Side-chain swaps in a minibinder against a Paraburkholderia response regulator receiver domain

The target, a response regulator receiver domain-containing protein from Paraburkholderia, has the sequence: MIAVIDDDASVREAVKSLITSQGLPVRSYSSAEQFLASSDFHLVTCVVTDIKLEGMSGMQLQHYLRAARCPAPVILMTAYFDESTRGEATAHGAAAYLVKPFSGAELLGEIEKALSSRESP

The starting binder, a minibinder of 88 residues, has the sequence: QSYEEEVEERARERLREGVEASEEGLGEDEEAAAWLGAFQFLVRESRGSRDPRAIARLARRLAEDEEFEGYEDARRLMRAAAREIERQ

Backbone model:
Amino acid sequence: MIAVIDDDASVREAVKSLITSQGLPVRSYSSAEQFLASSDFHLVTCVVTDIKLEGMSGMQLQHYLRAARCPAPVILMTAYFDESTRGEATAHGAAAYLVKPFSGAELLGEIEKALSSRESP
Amino acid sequence: QSYEEEVEERARERLREGVEASEEGLGEDEEAAAWLGAFQFLVRESRGSRDPRAIARLARRLAEDEEFEGYEDARRLMRAAAREIERQ
Repeated sequence: MIAVIDDDASVREAVKSLITSQGLPVRSYSSAEQFLASSDFHLVTCVVTDIKLEGMSGMQLQHYLRAARCPAPVILMTAYFDESTRGEATAHGAAAYLVKPFSGAELLGEIEKALSSRESP
Repeated sequence: QSYEEEVEERARERLREGVEASEEGLGEDEEAAAWLGAFQFLVRESRGSRDPRAIARLARRLAEDEEFEGYEDARRLMRAAAREIERQ
């Protein structure tokens, strides 16, 4: 199942609807903490998260997923390009770094690529 | 030992594993796993508790405990546990 984390309800629902339209199982969370506290944590196949969240950031979430040895690829979303942050995300193995606004096709393309890479030995 | 004291002791022991990992140079992943483990344990225990707010209060006590001074990620996760428990 794909996890979508964004504290903006409009963005969260829009991204969830887009993924659902492709027939992919998806659940949404308003915070990284909500996701990490859920039993869904062990069922996730890809994480799509905003970087700027209240509380734990998307970057911190990526770190905890790695520490927990969660194999799910992480796609980071941001309203603001920052080369330092992009470099850090890449160094920690983010599957993609998407700057808003991005098209639905762009997001779906990154999700499909991430899911294919995860399943490919 | 009361249920709440047992819960606090187990969470504290998990946090101490993170401190030990840091002091022994085992790596940031081992530290983070310990902090996350304590977080998930407290939130999970609160869901079965007759008094979830008592568990939130002990999480906040752990976040302010001098034993974990200098381990800001651990403190941040304990505050996050308290907030998540209170939200439920």

The site spans two largely helical stretches of the target, from S30 to H42 and from G55 to A68. At the start, the binder's helix 2 runs across both, from a salt bridge with target R66 to hydrogen bonds with the backbone of target L36 and A37. Its helix 4 meets target Y64, E33 and A37. All structures and binding changes described here are a model's predictions, not experimental observations. Each round swaps binder residues in the parent, the best design so far, and is judged against it.

Round 1. Predicted binding to the target improves after I55→L + A80→G. Binder position 55, in helix 3, makes no lasting contact as either residue. In helix 4, A80 rests against target E33, which glycine only grazes. Removing the methyl group may give that glutamate room, but the contacts do not explain the gain, and either swap could be responsible. Both are carried forward.

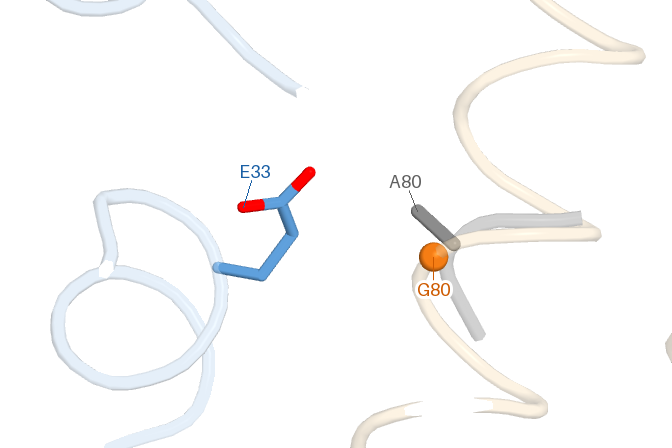
A80→G beside target E33, with the old side chain in gray, the new one in orange and target residues in blue. Each close-up shows one of several predicted models, with close polar atoms joined by dashes; a bond that most other predictions lack is treated as absent in the text.

Round 2. With F39→I + L77→I + E84→S, the binder is predicted to be far looser than the parent. The model cannot place it reliably, so the new contacts are unknown. In the parent, F39 covers target E33, L36 and A37, L77 meets target Y64, and E84 lies against target Q34. The β-branched isoleucines and short serine may fit these surfaces poorly, and all favor a helix less.

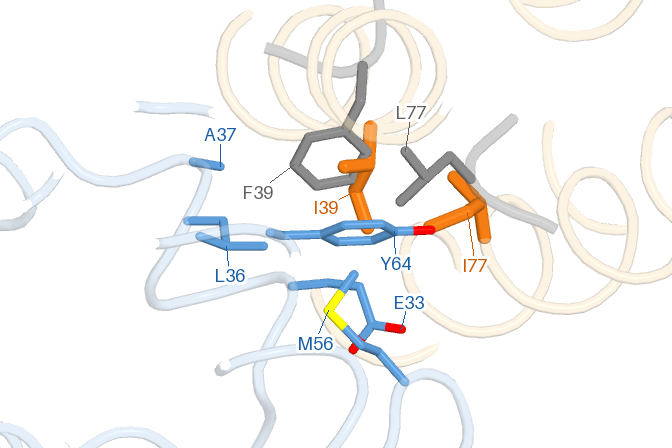
F39→I and L77→I with target E33, L36, A37, M56 and Y64.

Round 3. For D29→K + A33→S + E84→Q, the prediction is sharply reduced binding, again without a dependable arrangement of the complex. The parent's D29 forms the salt bridge with target R66, so lysine would replace attraction with repulsion. That is a plausible cause, although the swaps at A33, which brushes target A67, and at E84 cannot be excluded.

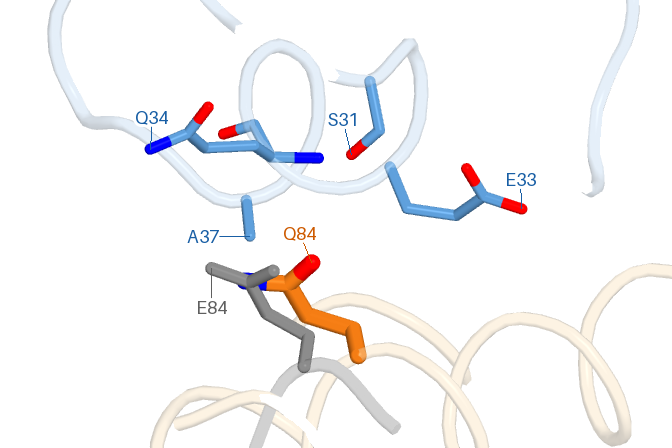
E84→Q with target S31, E33, Q34 and A37.

Round 4. The change A33→K + R47→K + R87→K loosens the binder's predicted hold. K33 still only brushes target A67, and K47 retains arginine's hydrogen bond to the backbone of target A37. K87, however, gives up R87's contact with target Q34, and binder D29 loses its bridge to target R66. These losses may outweigh a new contact between binder E84 and target E33.

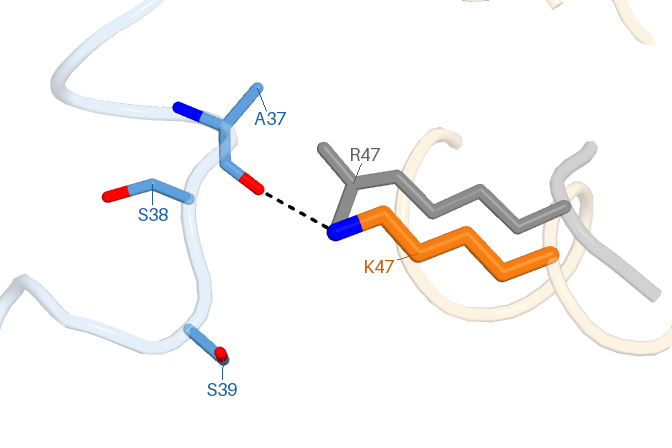
R47→K with target A37, S38 and S39.

Round 5. If tested, D29→E + L77→H is expected to come out far behind the parent. No trustworthy binding geometry emerges. Glutamate keeps the charge that pairs with target R66 but extends it by a methylene group, while histidine puts a polar ring where leucine meets target Y64. Either mismatch could be responsible.

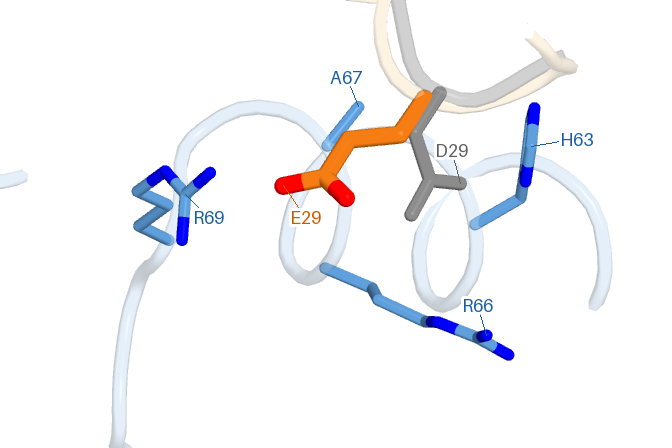
D29→E, laid onto the parent's pose, with target H63, R66, A67 and R69.

Round 6. Predicted binding falls steeply after E28→K + A32→K + R87→K. K28 loses the glutamate's faint contact with target H63, while K32 lies against target H63 and Y64 as alanine does. K87 leaves target Q34 and merely skims target S31. Binder D29 again loses its bridge to target R66, perhaps because the added positive charge nearby competes for the aspartate or repels the arginine.

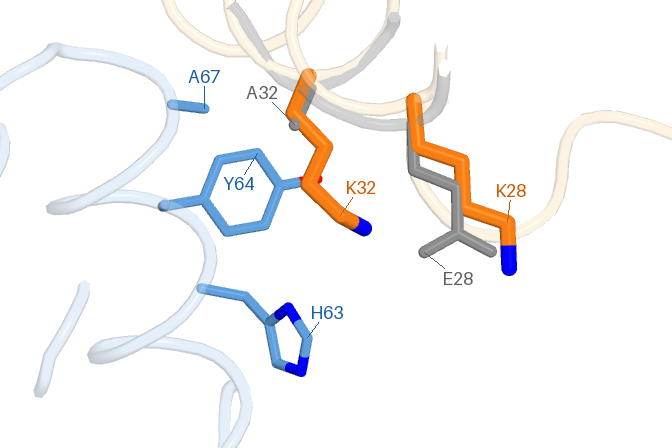
A32→K and E28→K with target H63, Y64 and A67.

Round 7. With A34→I + F39→M + Q40→R, the binder is predicted to be tighter than the parent. Position 34 stays off the interface, and M39 keeps only target E33 among phenylalanine's partners. R40 preserves glutamine's hydrogen bond to the backbone of target L36 and adds bonds to the S38 backbone and to H42, as suits a long side chain rich in donors. Elsewhere, binder D73 gains a hydrogen bond to target Y64 and R76 reaches target Q60, while binder A32 leaves target H63 and binder L36 leaves target Y64. The added polar contacts may explain the gain, though no swap is isolated. All three are carried forward.

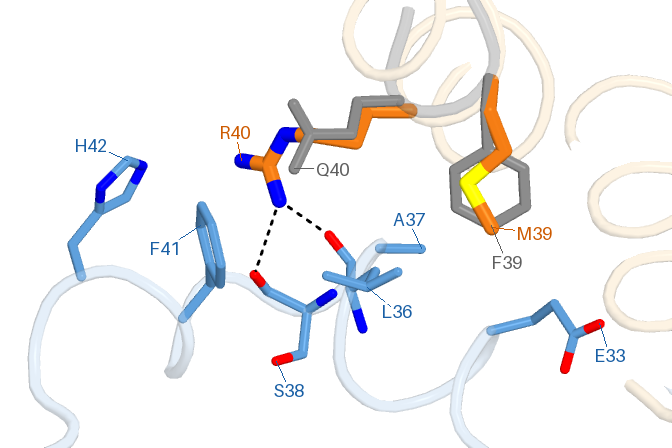
Q40→R and F39→M with target E33, L36, A37, S38, F41 and H42.

Round 8. For A33→G + R47→A + R87→I, the prediction is reduced binding. Glycine skims target A67 as alanine does, but A47 loses a light contact with target A37, and I87 no longer meets target Q34. Although binder R83 gains a salt bridge with target E33, the shorter side chains appear to cost reach, and glycine may weaken helix 2.

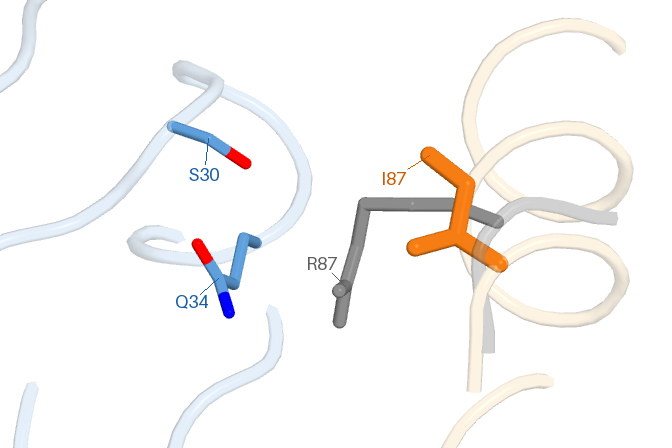
R87→I with target S30 and Q34.

Round 9. The change A32→L + E84→Q + R87→Q makes the predicted hold looser. L32 extends alanine's contact with target Y64 to H63 and A67, and binder R40 gains contact with target F41. Q84 stays against target Q34, but Q87 does not. The extra packing may fail to offset the loss of R87, or leucine may crowd its site.

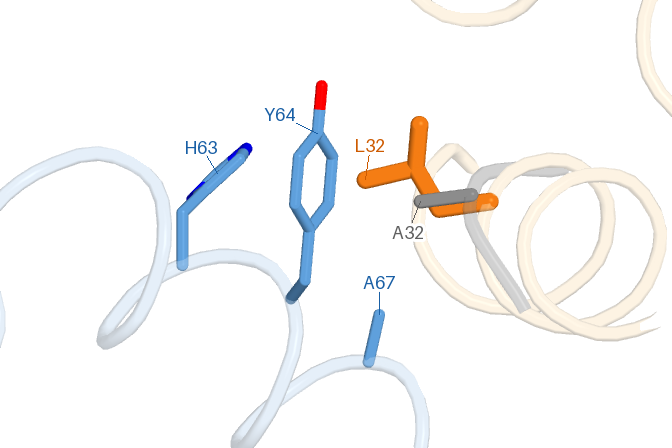
A32→L with target H63, Y64 and A67.

Round 10. If tested, A33→G + L77→F is expected to fall well behind the parent. G33 loses touch with target A67, while F77 reaches target M56 as well as Y64. Binder D29 gains a bridge to target R69 and M39 meets target L36, but binder A32 leaves target Y64 and R76 leaves target Q60. The larger ring may shift the helices, with glycine possibly adding to the cost.

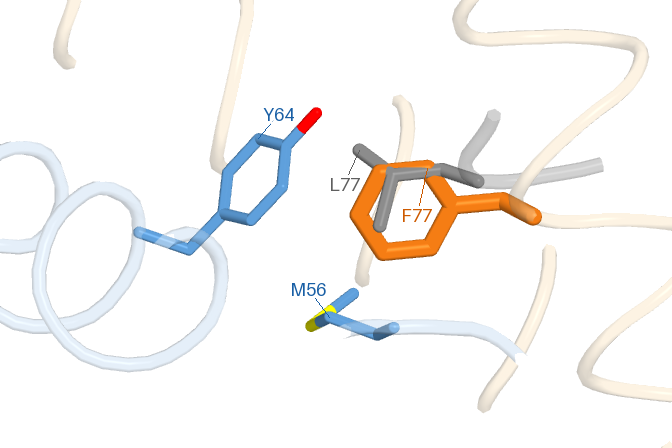
L77→F with target M56 and Y64.

Round 11. Predicted binding is greatly reduced after V43→K + E84→D, and the model settles on no convincing complex. The parent's V43 makes a nonpolar contact with target A37, a plausibly poor place for a long, charged lysine. Aspartate keeps the charge of E84 but may be too short to lie against target Q34.

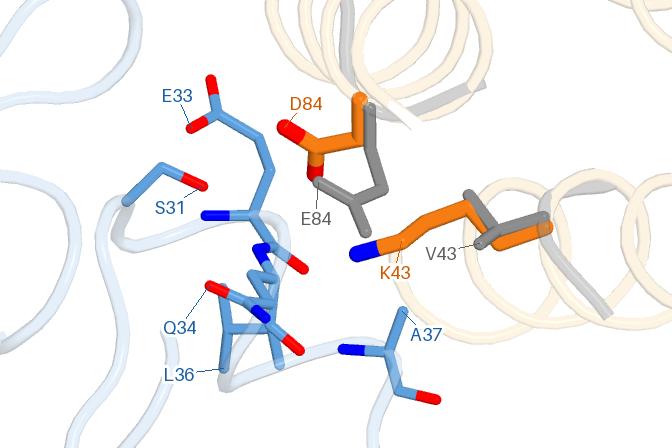
E84→D and V43→K, laid onto the parent's pose, with target S31, E33, Q34, L36 and A37.

Round 12. With R14→L + S49→A + R76→I, the binder is predicted to be tighter than the parent. Positions 14, in helix 1, and 49, in a loop, make no lasting target contact before or after. I76 gives up arginine's contact with target Q60 and its hydrogen bond to target Y64, but still rests against the tyrosine. A compact hydrophobic side chain may suit that ring, although the remote swaps could instead help the binder's fold. All three are carried forward.

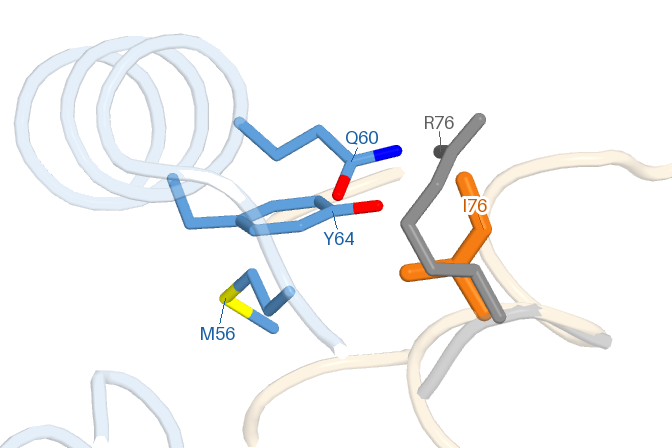
R76→I with target M56, Q60 and Y64.

Round 13. For A33→R + R40→I + I76→K, the prediction is weaker binding. R33 reaches target A68 but brings its positive charge near target R69. I40 lies against target L36 and A37 without arginine's hydrogen bonds to the backbone, and K76 leaves target Y64 to graze Q60. Binder D29 loses its salt bridge, and D73 its hydrogen bonds to target H63 and Y64. New contacts from binder L36, M39 and R44 apparently do not compensate.

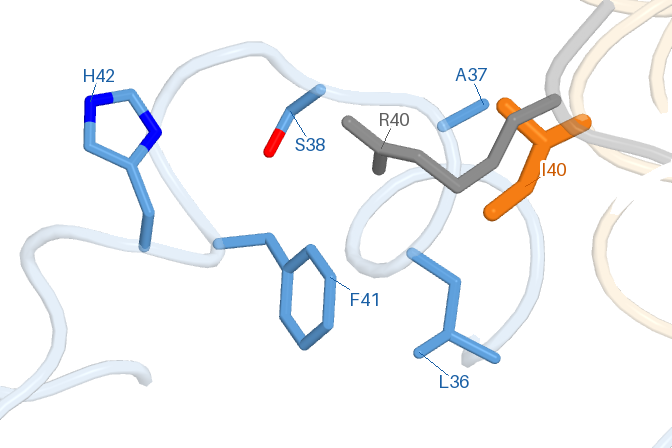
R40→I with target L36, A37, S38, F41 and H42.

Round 14. The change G80→L + R83→S + R87→G loosens the predicted hold considerably. L80 fills space beside target E33, G55 and M56, but S83 loses arginine's salt bridge with E33 and its contact with G55, and G87 loses target Q34. Binder R40 also releases the backbone of target S38, and D73 its bond to target H63. Added nonpolar contact seems a poor exchange for these polar interactions.

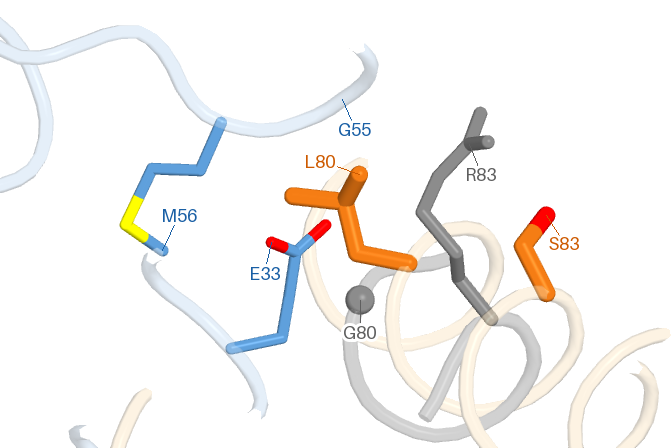
G80→L and R83→S with target E33, G55 and M56.

Round 15. If tested, R83→K + E84→Y is expected to come out behind the parent. K83 keeps the bridge to target E33 and trades contact with target G55 for a hydrogen bond to the target E54 backbone. Y84 covers target A37 as well as Q34, but binder R87 loses Q34. The tyrosine may displace that arginine; otherwise the contacts say little about the decline.

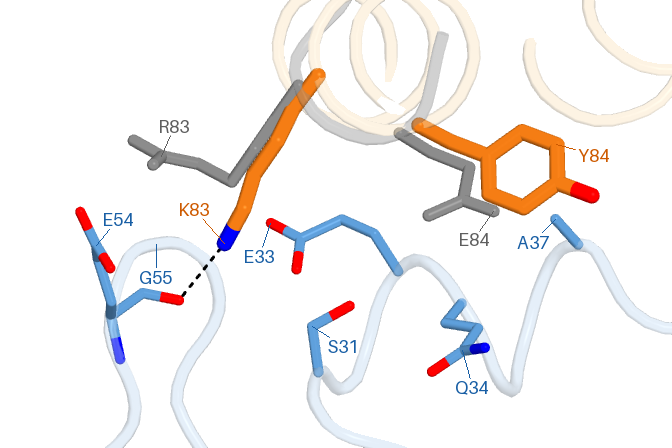
R83→K and E84→Y with target S31, E33, Q34, A37, E54 and G55.

Round 16. Predicted binding drops markedly after E28→D + R40→F + E84→N. D28 gains only a glancing contact with target H63. F40 rests on target L36 but cannot donate arginine's hydrogen bonds, and N84 leaves target Q34 to bond with the target E33 backbone. Binder R87 also loses target Q34, and D73 its bond to target H63. As in round 13, a nonpolar residue at position 40 accompanies a loss, suggesting that the target backbone there needs a donor.

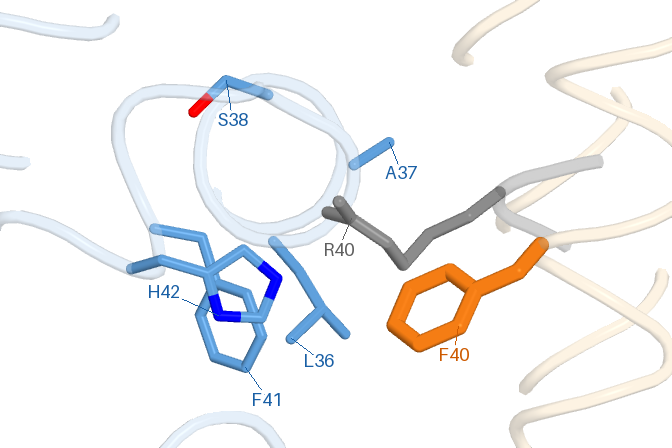
R40→F with target L36, A37, S38, F41 and H42.

Round 17. With L36→F + D73→T + R87→K, the binder is predicted to be much looser than the parent, and its placement is unresolved. Phenylalanine may be too bulky where binder L36 meets target L36. Threonine lacks the carboxylate with which D73 bonds to target H63 and Y64, and lysine at 87 has already failed to hold target Q34 in earlier rounds.

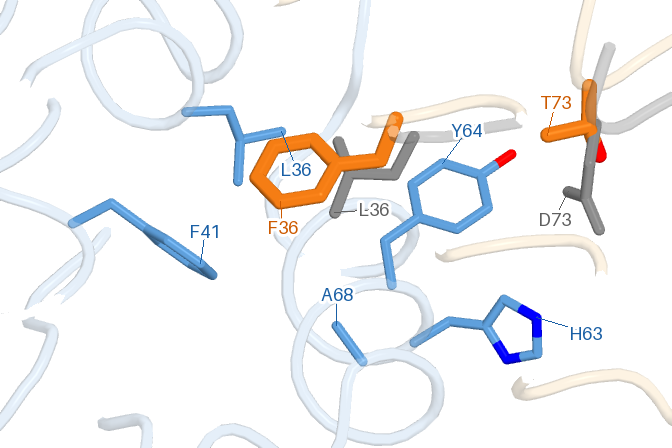
L36→F and D73→T with target L36, F41, H63, Y64 and A68.

Round 18. For L77→M + G80→E + R83→E, the prediction is severely reduced binding, with no reliable model of the complex. Both glutamates enter positions beside target E33, and one replaces its salt-bridge partner, so repulsion is a likely explanation. The effect of methionine beside target Y64 cannot be separated from theirs.

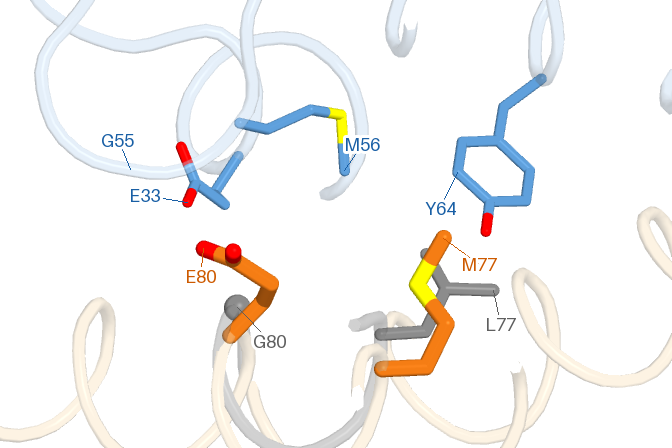
G80→E and L77→M with target E33, G55, M56 and Y64.

The best design overall is that of round 12, which combines R14→L + A34→I + F39→M + Q40→R + S49→A + I55→L + R76→I + A80→G. It is predicted to bind far better than the starting design, and its interface is modelled with confidence.

Its sequence is: QSYEEEVEERARELLREGVEASEEGLGEDEEAAIWLGAMRFLVRESRGARDPRALARLARRLAEDEEFEGYEDARILMRGAAREIERQ

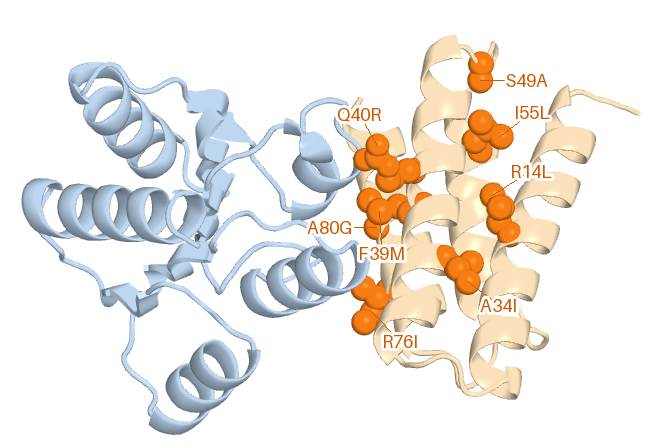
The whole final complex, with the target in pale blue, the binder in pale orange and the side chains that differ from the start as orange spheres.

Because every round combines swaps, the preferences of single positions remain inferences. The predictions favor a largely nonpolar center: binder A32, I76 and L77 around target Y64, binder L36 against target L36, V43 against target A37, and M39 beside target E33, with a minimal side chain at position 80. Polar residues secure this center. Binder D29 supplies an acid for target R66, R83 a positive charge for target E33, and D73 hydrogen bonds to target H63 and Y64. Binder R40 and R47 donate hydrogen bonds to the target backbone from L36 to S38, while E84 and R87 provide long side chains against target Q34.

The predictions disfavor added positive charge at binder positions 28 to 33, near target R66 and R69, and acids at 80 and 83, facing target E33. They also disfavor nonpolar residues at position 40, and every variant that replaces L77, E84 or R87 is predicted to bind less well. In these models, extra bulk generally fails to help when it comes at the expense of the polar contacts.